A proline on one strand of the target lies where both chains of an antibody reach it. The target is a transposase zinc-ribbon domain-containing protein from Bacteroidota, and the binder is an antibody Fv. Nothing here is measured: the structures and all effects on binding are a model's predictions.

Target: MKERFLDQNFRLSHFQTDVWIICPCCLKKATTKVDYEGKHAKLTCLHCGYNKETSTGDLHMAADGYFGAELWLQAPFKDEMFWAFNFEHLLYLESYISANLREHKDRSHYTLLEKLPKFYHLAKNREALLKLIEKLKNKN

Starting design: VH: QVQLQESGPGLVKPSQTLSLTCSFSGFSVSSSSLSAGWIRQPSGKGLEWLAHIDNQDFTLYNPSLKSRLTISKDTSKNQVSLKITSVTAADTAVYFCARLILAQLLFYSWGQGTLVTVSS VL: DIQMTQSTSSLSASVGDRVTITCRASQSINEDLNWYQQKPGKAVKLLIYWAAILYSGVPSRFSGSGSGTDYTLTISSLQQEDFATYFCQQGYPPPLTFGQGTKLEIK

Numbering runs sequentially along each chain, not by an antibody scheme. Binder residues are marked heavy-chain or light-chain, and each trial alters the parent, the best design so far.

Light-chain Glu31, in CDR-L1, forms a salt bridge with target Lys135. Is E31Q predicted to improve on the parent?

Result: No, it is a large step backward. The model cannot place this variant reliably. Glutamine has similar size but no charge, which suggests the charge matters.

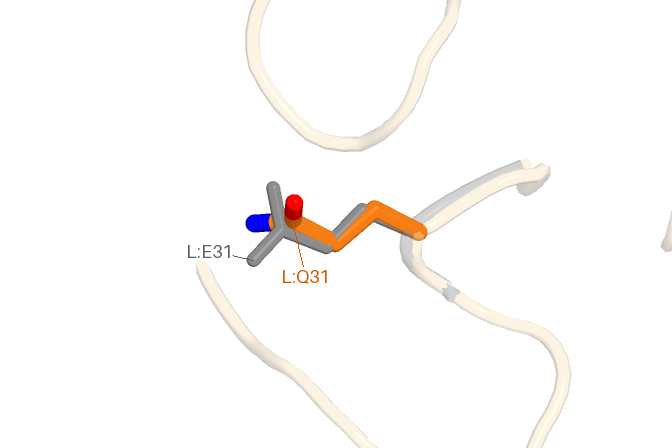
Light-chain E31Q, with the old binder overlaid on the new pose, the old side chain gray and the new orange; target residues, otherwise blue, are too distant to draw. These views use one predicted model apiece and draw its polar contacts as dashes; the discussion ignores those that don't recur across predictions.

Light-chain Pro94, in CDR-L3, rests against target Leu27. Would you expect P94Y to loosen the binder's hold?

Result: Yes, the predicted hold loosens greatly, and no dependable pose emerges. Tyrosine may be too bulky, or the loop may need proline's rigidity.

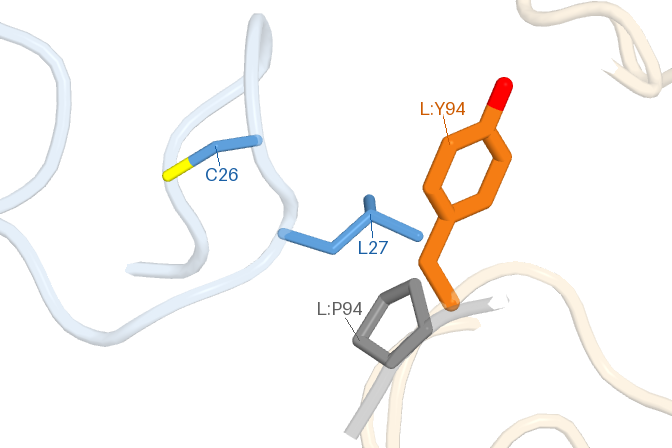
Light-chain P94Y beside target Cys26 and Leu27.

Heavy-chain Ser35, in CDR-H1, makes no lasting contact with the target. How is binding affected by S35R?

Result: Very positively, the model predicts. Arginine forms a salt bridge with target Glu70, probably supplying the reach and charge that serine lacks. Heavy-chain Gln56 also gains a hydrogen bond to the backbone of target Gly68, while some packing on target Ile22 and Leu27 is lost. The swap is carried forward.

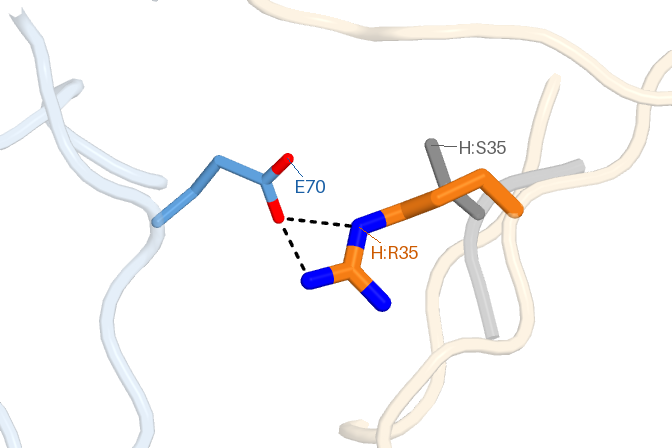
Heavy-chain S35R beside target Glu70.

Light-chain Tyr49, a framework residue, lies against target Pro76 and hydrogen-bonds to its backbone. How does Y49I change binding?

Result: It sharply erodes predicted binding. Isoleucine still touches the proline, but its side chain cannot make the hydrogen bond, a likely part of the cost. Backbone bonds to target Gly68 and Lys135 also disappear.

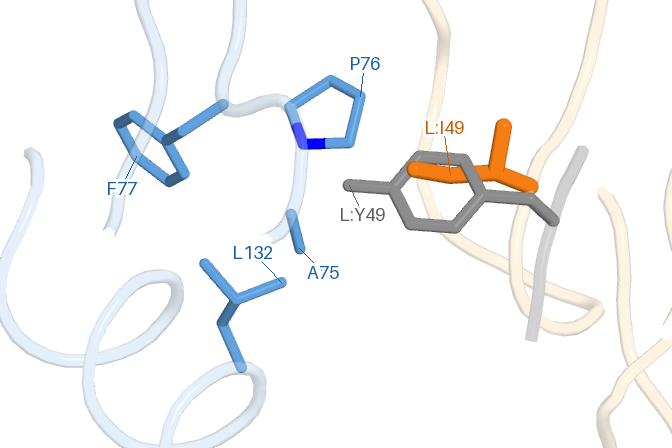
Light-chain Y49I with target Ala75, Pro76, Phe77 and Leu132.

Light-chain Trp50, in CDR-L2, nestles among target Ala75, Leu132, Lys135 and Leu136, with a backbone hydrogen bond to that lysine. Would W50D bind more weakly than the parent, or more strongly?

Result: Far more weakly, by prediction, with no trustworthy pose. A small, charged aspartate presumably cannot replace a broad ring covering this largely nonpolar patch.

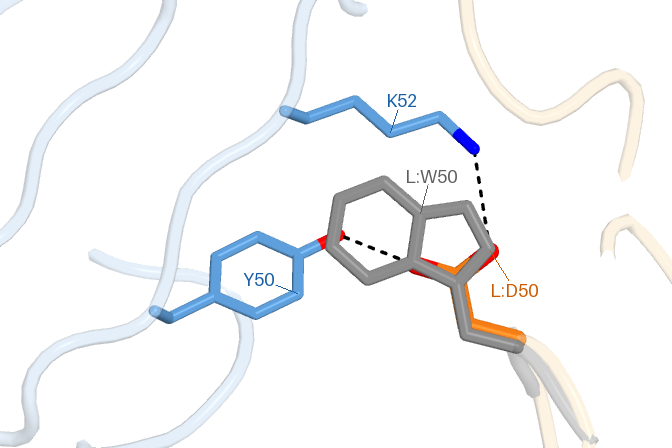
Light-chain W50D, with the old binder overlaid on the new pose and target Tyr50 and Lys52 drawn.

Return to light-chain Tyr49, with its packing and hydrogen bond at target Pro76. How does Y49W compare with the parent?

Result: It is predicted to underperform. Tryptophan covers target Ala75, Pro76 and Leu132 but loses the hydrogen bond, and light-chain Ser56 loses its own to target Asp79. A larger ring apparently does not make up for the missing hydroxyl.

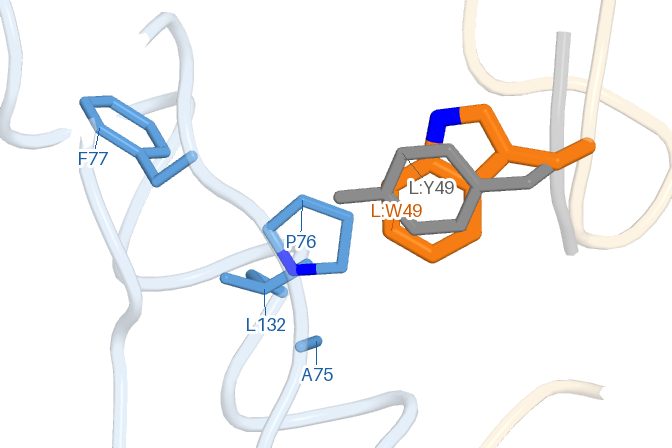
Light-chain Y49W with target Ala75, Pro76, Phe77 and Leu132.

Light-chain Glu31 still pairs with target Lys135. Is E31M predicted to be an improvement?

Result: No, a step backward. Methionine only grazes the lysine, and light-chain Trp50 loses its backbone hydrogen bond there. Both neutral replacements point to a need for negative charge.

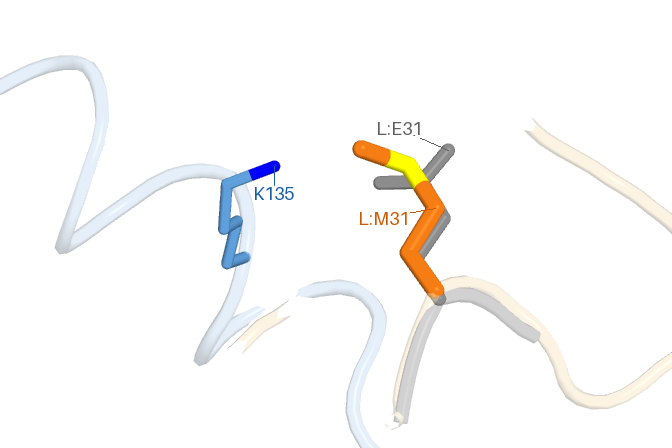
Light-chain E31M beside target Lys135.

Light-chain Pro93, in CDR-L3, has no consistent partner on the target. Would you expect P93D to loosen the hold?

Result: No, the modelled hold tightens. Aspartate forms a salt bridge with target Lys28 while other contacts stay unchanged, so the new charge pair is the likely cause. This swap joins heavy-chain S35R in the parent.

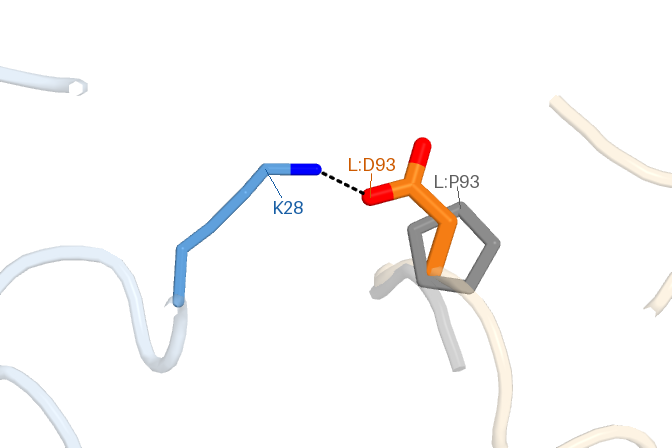
Light-chain P93D beside target Lys28.

Light-chain Tyr49 now touches target Leu132 as well as packing and bonding at Pro76. How is binding affected by Y49V?

Result: Very negatively, in the prediction. Valine keeps only the packing on the proline, and heavy-chain Ile101 loses its contact there. The swaps at this position suggest that ring and hydroxyl both count, since keeping a ring softens the loss.

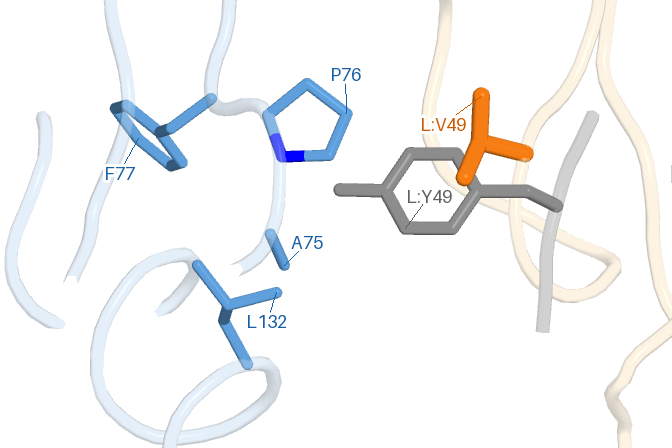
Light-chain Y49V with target Ala75, Pro76, Phe77 and Leu132.

In CDR-H2, heavy-chain Asp54 has no stable target contact, while heavy-chain Gln56 hydrogen-bonds to the backbone of target Phe67 and Gly68. How do D54L and Q56R together change binding?

Result: They erode computed binding. Leucine just brushes target Pro24, and arginine bonds to and leans on Phe67 but lets go of Gly68. That lost bond may contribute, though neither swap can be blamed alone.

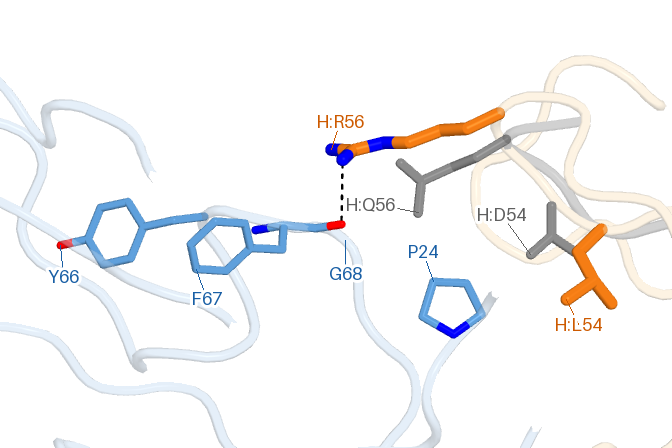
Heavy-chain D54L and Q56R with target Pro24, Tyr66, Phe67 and Gly68.

Heavy-chain Phe58, in CDR-H2, sits against target Pro24, Cys25 and Tyr50. Would F58N bind more weakly, or more strongly?

Result: Probably neither; predicted binding is roughly equal, and the parent stays. Asparagine keeps only a faint touch on Pro24, so the ring seems dispensable. Elsewhere, a backbone hydrogen bond to target Lys131 appears and one to Phe67 goes.

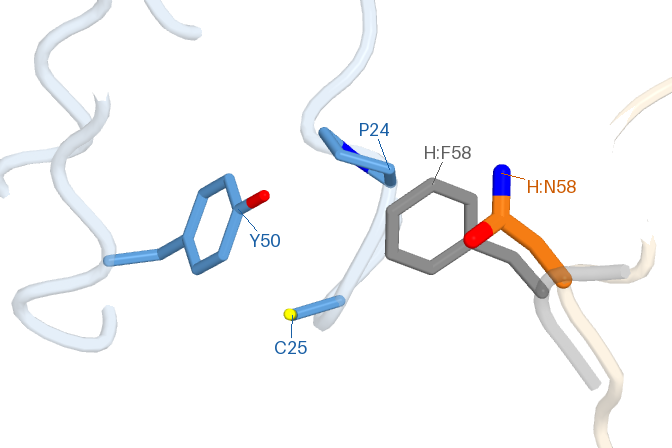
Heavy-chain F58N with target Pro24, Cys25 and Tyr50.

Heavy-chain Gln56 bonds to the backbone of target Phe67 and Gly68, and heavy-chain Leu60, also in CDR-H2, touches target Leu27. How do Q56N and L60H together compare with the parent?

Result: They are predicted to outperform it. Histidine keeps Leu27, adds target Cys25 and hydrogen-bonds to the backbone of target Pro24. Asparagine retains the Phe67 bond, while heavy-chain Asn55 takes over Gly68. Better pairing with loop backbone may explain the gain, but the credit cannot be divided. Both swaps are carried forward.

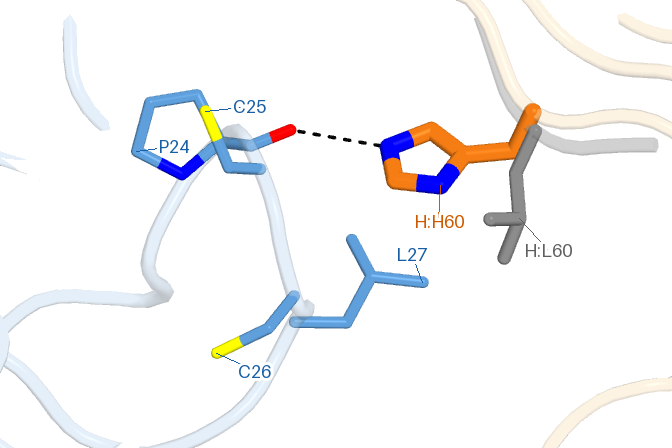
Heavy-chain L60H with target Pro24, Cys25, Cys26 and Leu27.

In this parent, heavy-chain Phe58 still covers target Pro24, Cys25 and Tyr50. Is F58V predicted to be an improvement?

Result: No, a step backward. Valine reaches only Pro24. Lost packing alone does not explain this, because asparagine gives up as much without penalty, albeit in an earlier parent.

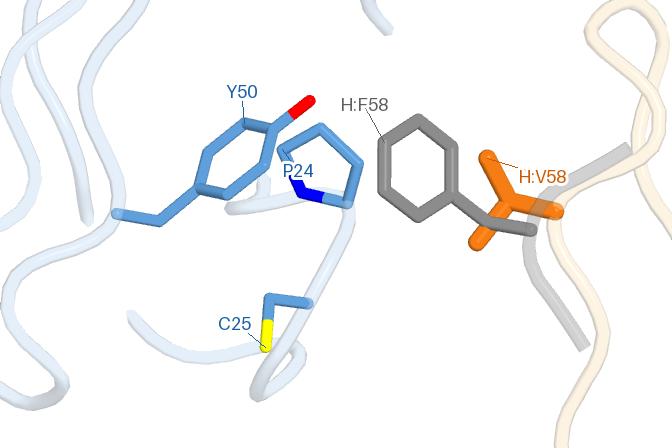
Heavy-chain F58V with target Pro24, Cys25 and Tyr50.

Take heavy-chain Phe58 again, with those same contacts. Would you expect F58E to loosen the hold?

Result: Yes, the predicted hold loosens. Glutamate touches only target Pro24, and heavy-chain Leu102 loses contacts with target Ile22, Leu27 and Glu70. A charge may sit less comfortably on this patch than a neutral amide does.

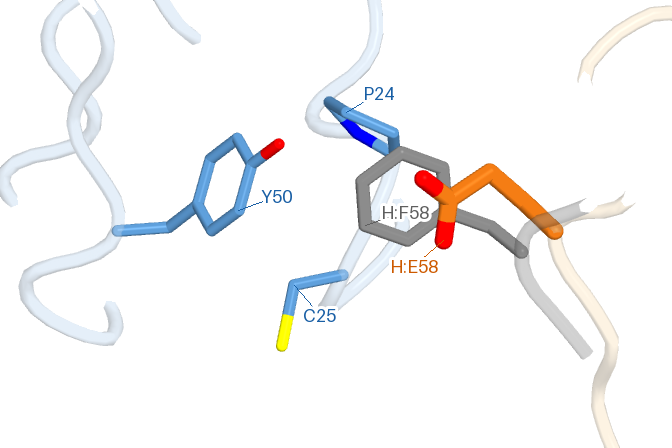
Heavy-chain F58E with target Pro24, Cys25 and Tyr50.

Light-chain Tyr55, in CDR-L2, leans on target Pro76. How is binding affected by Y55M?

Result: It isn't, really, according to the model, so the parent stays. Methionine makes the same contact, suggesting that either side chain offers enough nonpolar surface.

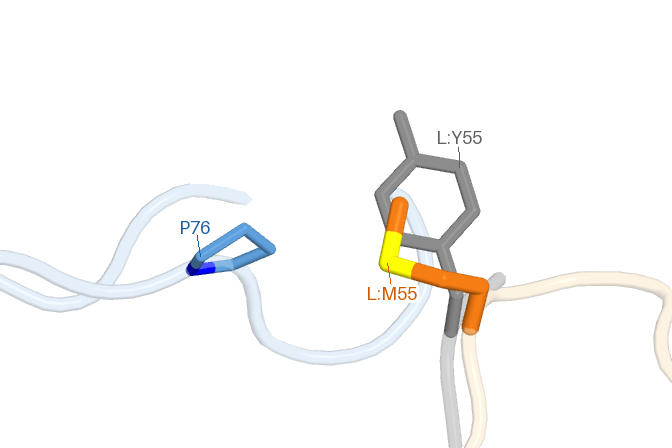
Light-chain Y55M beside target Pro76.

Heavy-chain Ser32, in CDR-H1, scarcely reaches target Gly68. How does S32E change binding?

Result: It leaves predicted binding about as is, and the swap is not kept. Glutamate also only skims Gly68, apparently finding no partner for its charge.

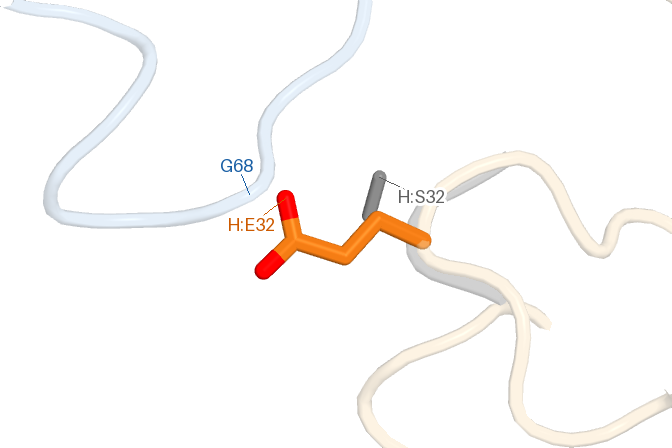
Heavy-chain S32E beside target Gly68.

The best design of the series carries heavy-chain S35R, Q56N and L60H with light-chain P93D, and is predicted to bind far better than the start.

Final design: VH: QVQLQESGPGLVKPSQTLSLTCSFSGFSVSSSSLRAGWIRQPSGKGLEWLAHIDNNDFTHYNPSLKSRLTISKDTSKNQVSLKITSVTAADTAVYFCARLILAQLLFYSWGQGTLVTVSS VL: DIQMTQSTSSLSASVGDRVTITCRASQSINEDLNWYQQKPGKAVKLLIYWAAILYSGVPSRFSGSGSGTDYTLTISSLQQEDFATYFCQQGYDPPLTFGQGTKLEIK

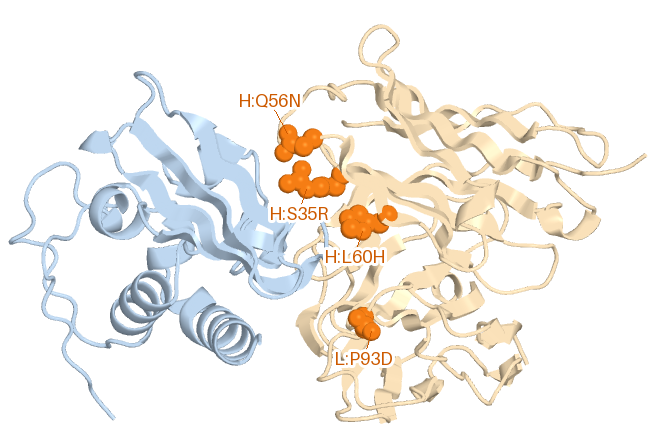
The final complex, with the target pale blue, the binder pale orange and side chains that differ from the start as orange spheres.

So what does this target want? The predictions favor matched charges: heavy-chain Arg35 for target Glu70, light-chain Glu31 for target Lys135, and light-chain Asp93, whose bridge to target Lys28 appears in its own trial but is less certain in the final complex. They favor aromatics where strand meets helix, with light-chain Tyr49 bonding to target Pro76 and light-chain Trp50 covering the nearby nonpolar patch. Along the target's loops, they favor heavy-chain Asn56 and His60 together as partners for the backbone.

Light-chain position 55 tolerates methionine, and heavy-chain position 32 tolerates glutamate. Heavy-chain position 58 accepts phenylalanine or asparagine but fares worse with valine or glutamate. The predictions also argue against combining heavy-chain D54L with Q56R and, on the light chain, against neutralizing Glu31, stripping Tyr49 of its ring or hydroxyl, or putting aspartate in place of Trp50 or tyrosine in place of Pro94.